Reading a nanobody interface against an EF-hand domain-containing protein

The target is an EF-hand domain-containing protein from a Deltaproteobacteria bacterium, possibly just one domain of it. The site lies mostly on beta strands and adjoining loops, where hydrophobic side chains mix with acidic and basic ones.

Target sequence: MSIIDLTNMAMEDTFEATILPKGEEAKLRLINIVTGTDKNNEAYMMPFFESVDDPYCKEFGDYLPLPNSDMSPKKLNDSKNRINSFLAAFDIDGSKEIVIEEVRGNEGWAILGIGTDQSDQPVNKISRYSSGQ

Starting nanobody (VHH): EVQLVESGGGVVQPGGSLRLSCAASGSDDSISFMAWYRQAPGKQRELVALIFRRGYTYSADSVKGRFTISRVNAKDTVYLQMNSLRPEDTALYYCYMFYISPEYPDDYWGQGTLVTVSS

Structure prediction before any mutation:
């Protein structure tokens, strides 16, 4: 039996995504933050971003393990610094509980790199969050 | 007002396939985020897969390679193709969508569609 089933493949809904240059600062909009626990039951958050200036730029995310008591002192410090940089870049008050719905749409700047998504396709990644401007 | 209409759940043998679909009643191509979540009895609701307007997708490790999320932006419809189903995939599957708009920050959840994988 040979069948090709394209009915749930969205064949008419196509576009070409772009990838922003490695090493340049880009203005980003925070779309969402997804939270969860990994296979070791350790908490994380994943913010996801779109380009403010390029409407065809593919969305991308960052992976931020949340601080915990099992981390080495260096790993804990690096985790806190990256999270604090993310919060500062996107004008998020980390001294209180963060209401994800209230911070969606916030804008910020970051220096971008290029990595791969789960399908081994190119996608931007956050090299570092920008603290100014 | 947006309402989500889910379909495609059912009972299937291990190794089988199902296709879930979820359509928003409003046709608004500003929906930025669509996802499927699931909740098994006695467990916390967990992300299964997500998709953004421009095609970025992410799937949880437990379903990576077996489940494929897709969307049709013109219809505000999201799909979950579920292949190689396992008993641990048994759960109530929820569609989730929202707009990225500070003026209209509503989140929308479906009622859930049950998937049962049993021999």
């Amino acid at each position: 039996m040979s069948i090709i089933d394209l009915t749930n493949m969205a064949m008419e809904d196509t576009f070409e995504a772009t990838i922003l240059p490695k090493g340049e600062e880009a203005k980003l909009r925070l779309i969402n933050i997804v939270t969860g626990t990994d296979k070791n039951n350790e908490a994380y958050m994943m913010p996801f971003f779109e380009s403010v200036d390029d409407p065809y730029c593919k969305e991308f995310g960052d992976y931020l393990p949340l601080p915990n008591s099992d981390m080495s002192p260096k790993k804990l410090n690096d985790s806190k610094n990256r999270i604090n940089s993310f919060l500062a870049a996107f004008d998020i008050d980390g001294s209180k509980e963060i209401v994800i719905e209230e911070v969606r749409g916030n804008e910020g700047w970051a220096i971008l790199g290029i990595g791969t998504d789960q399908s081994d396709q190119p996608v931007n990644k956050i090299s570092r969050y920008s603290s100014g401007q | 007002e947006v309402q989500l209409v889910e379909s495609g759940g059912g009972v299937v043998q291990p190794g089988g396939s199902l296709r879930l679909s979820c359509a928003a009643s409003g046709s608004d191509d500003s929906i930025s985020f669509m996802a499927w979540y699931r909740q098994a009895p006695g467990k916390q609701r967990e992300l299964v897969a997500l998709i953004f307007r421009r095609g970025y997708t992410y799937s949880a490790d437990s379903v990576k390679g077996r489940f494929t999320i897709s969307r049709v932006n013109a219809k505000d419809t999201v799909y979950l193709q579920m292949n190689s189903l396992r008993p641990e995939d048994t759960a109530l599957y929820y569609c989730y969508m929202f707009y990225i708009s500070p003026e209209y920050p509503d989140d929308y959840w479906g009622q859930g569609t049950l998937v049962t994988v049993s021999s």

Numbering runs sequentially along each chain and follows no antibody scheme. Every structure and outcome here is a model's prediction, plausible but unchecked by experiment. Each candidate carries mutations in the binder and is compared with the parent sequence, the best design up to that point.

1. What happens with S to K at position 59, in CDR2, and D to F at position 107, in CDR3? The pair is predicted to impair binding severely, and the parent sequence stays. Binder S59 makes a backbone hydrogen bond to target Q118, while binder D107 forms a salt bridge with target R104. Phenylalanine cannot replace that charge pairing, but the candidate has no reliable pose, so the damage cannot be traced to either mutation.

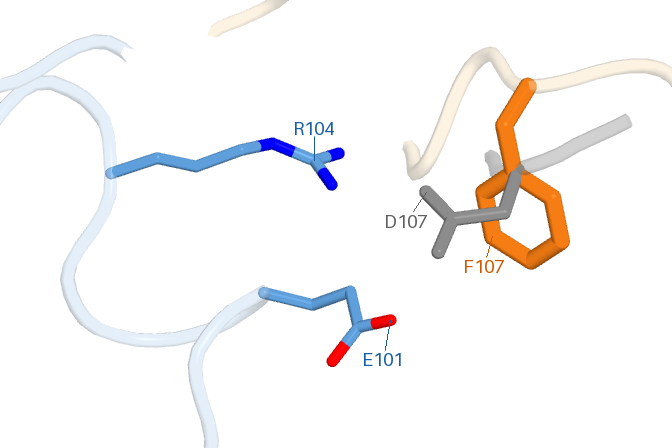
D to F at position 107 near target E101 and R104, with the old side chain gray, the new one orange and target residues blue. Dashes in these pictures mark polar contacts in a single prediction; the text follows the consensus of the predictions, so the two can differ.

2. How does CDR2 take L to F at position 50 and F to K at position 52? The calculation strongly disfavors them, and they are dropped. Both original residues rest against target F48, and binder F52 also reaches target I31 and E59. The model cannot place the candidate with confidence. Extra bulk and a charge beside a hydrophobic patch are both plausible causes.

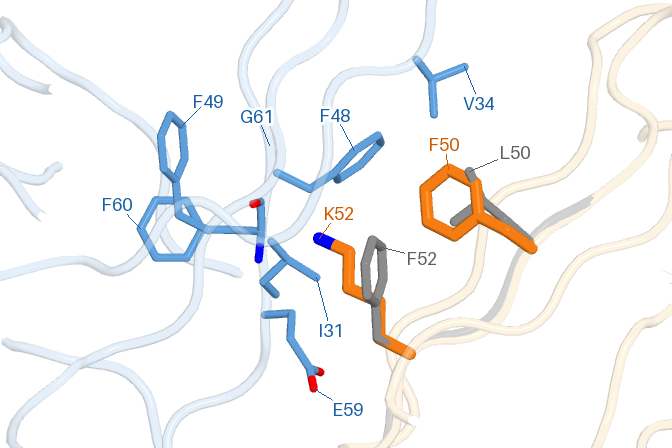
L to F at position 50 and F to K at position 52, laid onto the parent's pose, near target I31, F48 and E59.

3. What about Y to W at position 56, in CDR2, with F to L at position 98, in CDR3? These are expected to hurt, so neither is kept. Binder W56 gains a hydrogen bond to target D117 but loses tyrosine's contacts with target E59, F60 and V123. Binder L98 keeps target R104 and lets go of I31 and N32. The new bond apparently does not repay the lost packing.

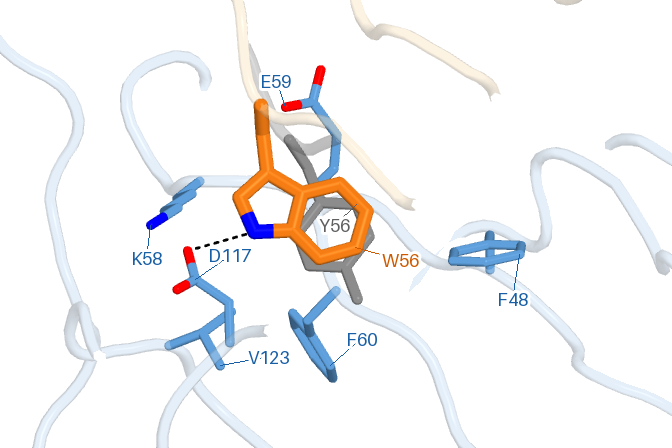
Y to W at position 56, with target F48, F60, D117 and V123.

4. Can CDR2 accommodate L to F at position 50 and G to F at position 55? The pair is computed to be very unfavorable and is discarded. Binder G55 only grazes target K58 and E59, and no dependable pose emerges with the new rings. Binder F50 is shared with candidate 2, which makes it a suspect, although replacing glycine could also strain the loop.

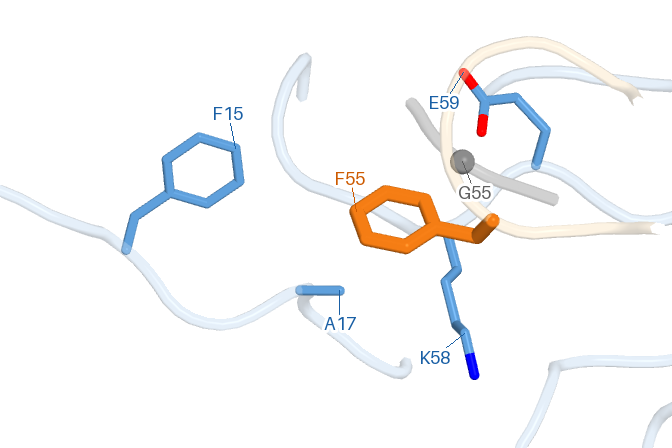
G to F at position 55, with target F15, A17, K58 and E59.

5. What follows from F to M at position 33, in CDR1, and F to L at position 52? Together they are predicted to improve binding, giving a new parent sequence. Where phenylalanine hardly reached the target, binder M33 lies against target V34 and F48. Binder L52 gives up target I31 but holds F48 and E59, and binder L50 gains target V34. Slimmer hydrophobic side chains may let this patch fit more closely.

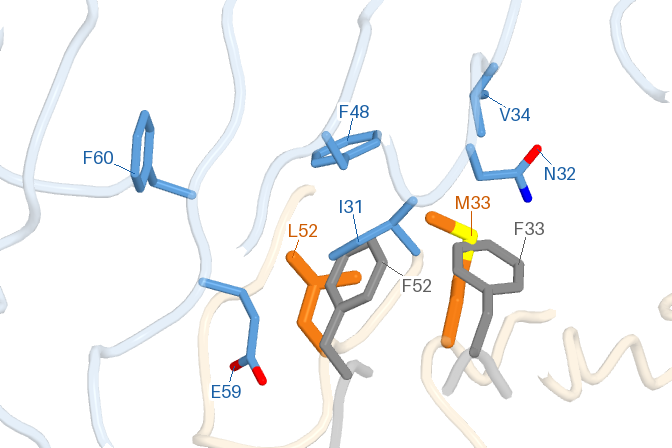
F to M at position 33 and F to L at position 52, with target I31, V34, F48 and E59.

6. How do M to Y at position 33 and I to H at position 100, in CDR3, fare? They are predicted to be harmful and are left behind. Binder Y33 still meets target V34 and F48, as well as N32, but binder L50 loses target V34 and binder F98 loses target N32. Binder H100, like isoleucine, only skims the surface. The ring at 33 may displace its neighbors.

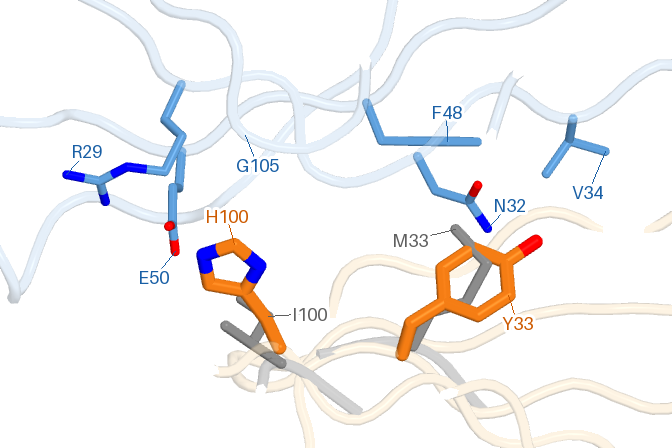
M to Y at position 33 and I to H at position 100, with target N32, V34, F48 and E50.

7. What is the effect of Y to F at position 58, in CDR2, with F to L at position 98? The calculation favors this candidate, which becomes the parent sequence. Binder F58 retains target M46 and Q118 and adds Y44, so shedding the hydroxyl may suit this largely hydrophobic spot. Binder L98 preserves the contacts with target I31, N32 and R104. Its presence here suggests that tryptophan was the trouble in candidate 3.

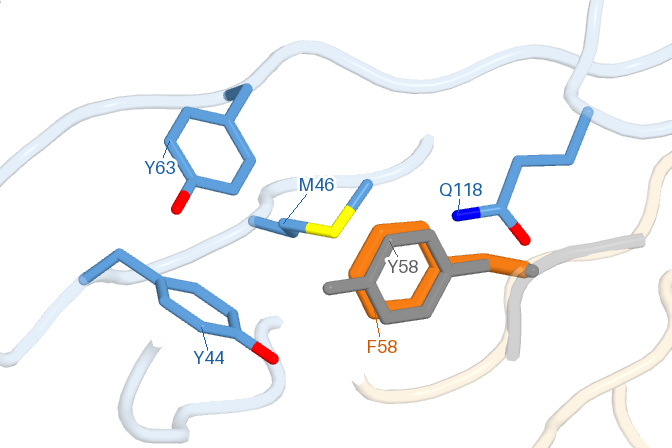
Y to F at position 58, with target Y44, M46, Y63 and Q118.

8. What does CDR3 make of I to R at position 100 and P to K at position 102? The pair is expected to help, and both mutations enter the parent sequence. Isoleucine had no lasting contact, whereas binder R100 forms a salt bridge with target E50, despite the positive target R29 nearby. Position 102 makes no stable contact before or after. The bridge is the likelier explanation, though removing proline could also alter the loop.

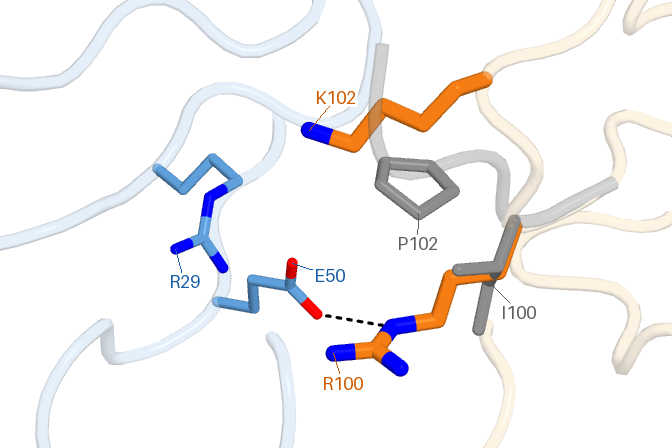
I to R at position 100 and P to K at position 102, with target R29 and E50.

9. And Y to R at position 56 with F to Y at position 58? This is predicted to impair binding greatly, and the parent sequence stands. Binder R56 touches only target E59, abandoning F48, F60, D117 and V123. Binder Y58 trades target Y44 and Y63 for Q118, and binder R54 loses its salt bridge to target E59. Since earlier parents carried Y58, the arginine probably contributes to so large a loss.

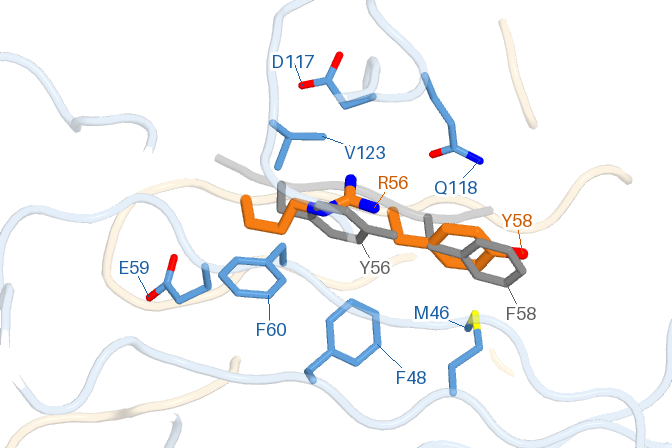
Y to R at position 56 and F to Y at position 58, with target M46, F48, E59 and Q118.

10. Where do R to L at position 53, in CDR2, and Y to N at position 56 lead? They are predicted to be harmless but bring no gain, so they are not adopted. Binder L53 forfeits a salt bridge with target E59. Binder N56 leaves tyrosine's hydrophobic partners, touching target K58 and hydrogen bonding to the backbone of target E59. That bond may offset some of the loss.

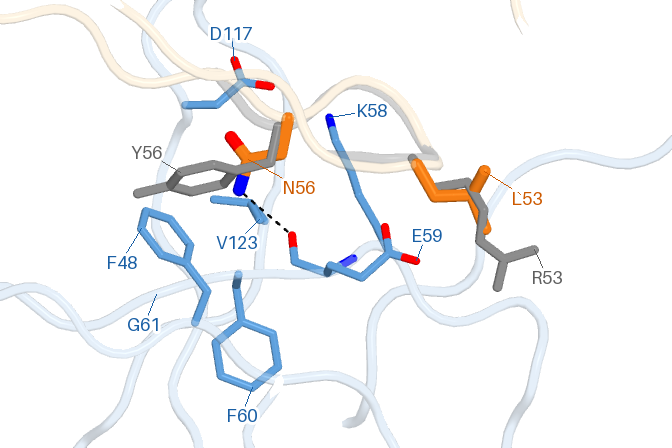
R to L at position 53 and Y to N at position 56, with target F48, K58 and E59.

11. What comes of R to Y at position 54, in CDR2, and Y to V at position 56? The computed effect is neutral, and the parent sequence is retained. Binder Y54 loses the salt bridge and backbone hydrogen bond to target E59, yet still lies along the target's loop and bonds to its P55 backbone. Binder V56 makes only glancing contact. Binder R53 gains a salt bridge with target E50, perhaps compensating.

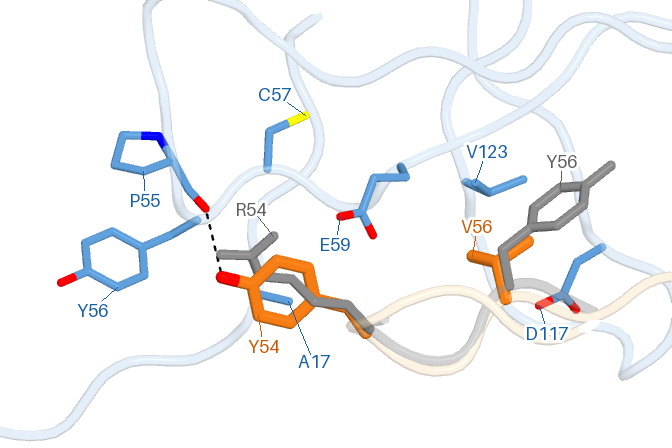
R to Y at position 54 and Y to V at position 56, with target A17, P55, E59 and V123.

12. How does CDR3 respond to Y to W at position 96 and L to W at position 98? The pair is computed to be unfavorable and is set aside. Binder W96 lacks tyrosine's hydrogen bond to target N32, while binder W98 reaches the same partners as leucine. Binder L50 and L52 lose target V34 and F60 respectively, hinting that the bulky rings shift the interface.

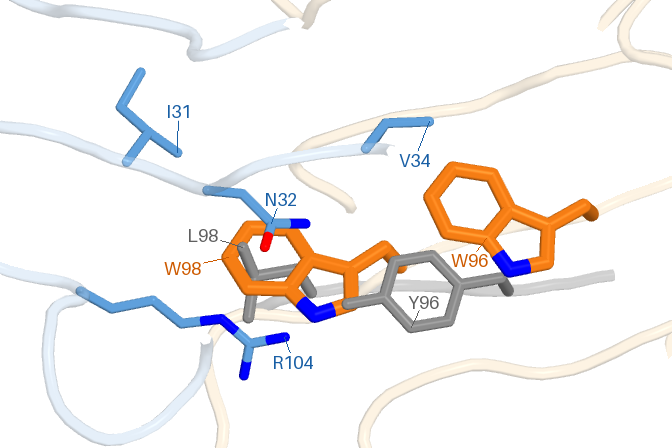
Y to W at position 96 and L to W at position 98, with target I31, N32, V34 and R104.

13. Do S to N at position 32, in CDR1, and R to K at position 54 matter? The calculation sees little difference, so the parent sequence remains. Binder N32 sits more firmly against target I31 than serine did. Binder K54 reproduces arginine's hydrogen bonds and its salt bridge with target E59, as might be expected of another long, positive side chain.

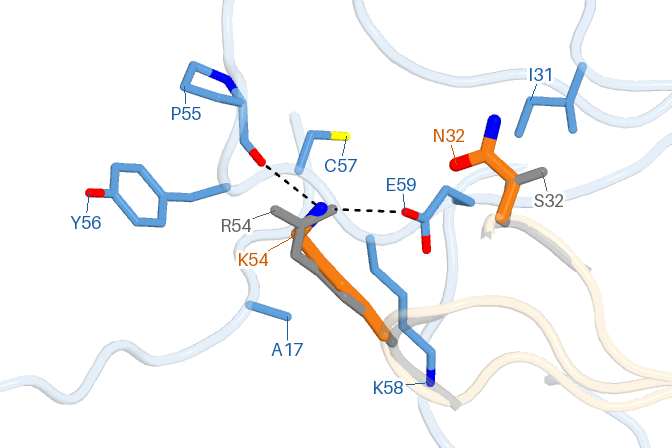
S to N at position 32 and R to K at position 54, with target I31, P55 and E59.

14. What about R to W at position 54 and L to Q at position 98? These are expected to hurt and are not carried forward. Binder W54 loses both the salt bridge with target E59 and the hydrogen bond to the target's P55 backbone. Binder Q98 adds hydrogen bonds to target N32 and the I31 backbone. Tyrosine and lysine at 54 kept the P55 bond, so its loss may matter, though a polar residue at 98 could also be costly.

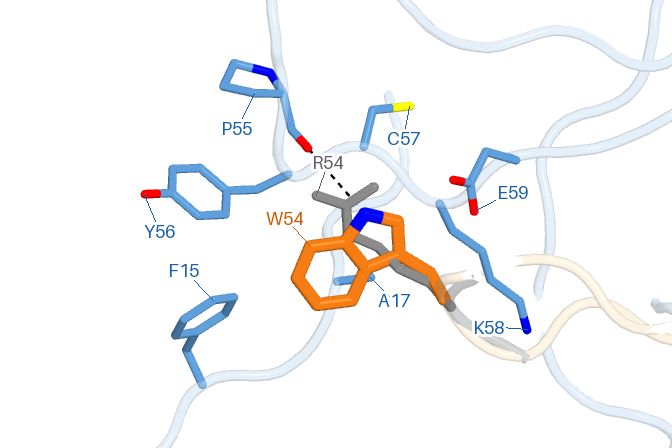
R to W at position 54, with target F15, A17, P55 and E59.

15. How does Y to V at position 56 combine with Y to K at position 104, in CDR3? The pair is predicted neither to help nor to hurt, leaving the parent sequence in place. Binder V56 touches only target K58. Binder K104 loses a hydrogen bond to the backbone of target E101 and sits near the like charge of target R104. The contacts do not explain why this costs so little.

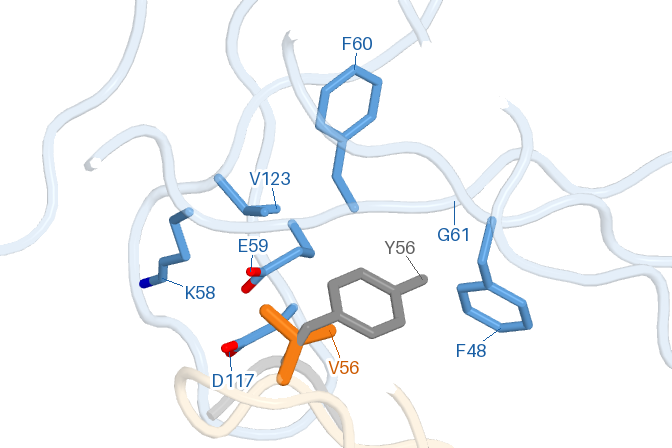
Y to V at position 56, with target F48, K58, F60 and V123.

16. What results from G to N at position 55 and Y to F at position 56? The outcome is computed to be essentially unchanged, and neither mutation is kept. Binder N55, like glycine, only brushes target D117. Binder F56 loses target F60 but keeps F48, D117 and V123, suggesting that tyrosine's hydroxyl is dispensable.

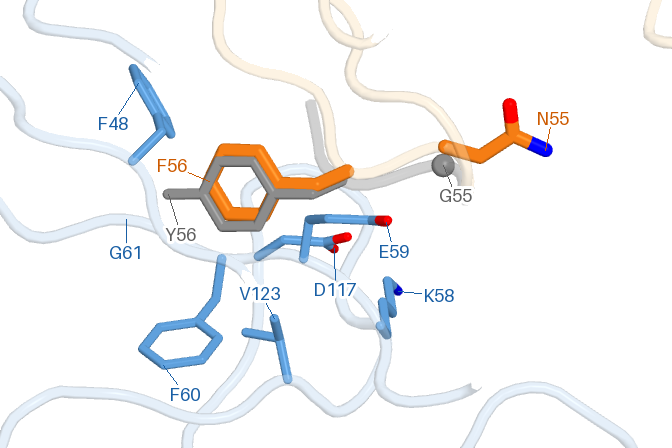
G to N at position 55 and Y to F at position 56, with target F48, F60, D117 and V123.

The best design is candidate 8, which also inherits the mutations of candidates 5 and 7. It is predicted to bind far better than the starting nanobody, with a confidently modelled interface.

Final sequence: EVQLVESGGGVVQPGGSLRLSCAASGSDDSISMMAWYRQAPGKQRELVALILRRGYTFSADSVKGRFTISRVNAKDTVYLQMNSLRPEDTALYYCYMLYRSKEYPDDYWGQGTLVTVSS

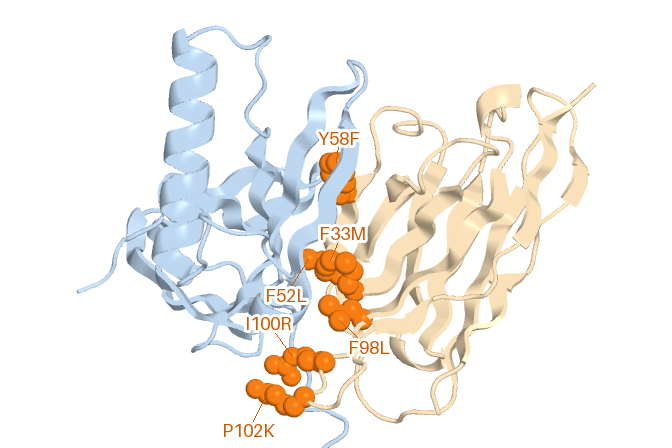
The whole final complex, with the target pale blue, the binder pale orange and side chains that differ from the start as orange spheres.

What does this target want? The predictions favor flexible, medium-sized hydrophobic side chains over target V34 and F48, supplied by binder M33, L50 and L52. They also favor binder F58 against target Y44, M46 and Y63, and binder L98 against target I31, N32 and R104, with binder Y96 hydrogen bonding to target N32.

Around that core, the favored design pairs opposite charges: binder R100 with target E50, binder R53 and R54 with target E59, and binder D106 and D107 with target R104. Not every pairing appears essential. Position 54 accepts arginine, lysine or tyrosine, all of which bond to the target's P55 backbone. Position 56 tolerates tyrosine, phenylalanine, valine or asparagine.

The calculation disfavors candidates with larger rings at binder positions 33, 50, 55 or 96, tryptophan at 54, 56 or 98, a positive charge at 52 or 56, or K59 together with F107. Because every mutation comes with a partner, these are cautions about combinations more than verdicts on single residues.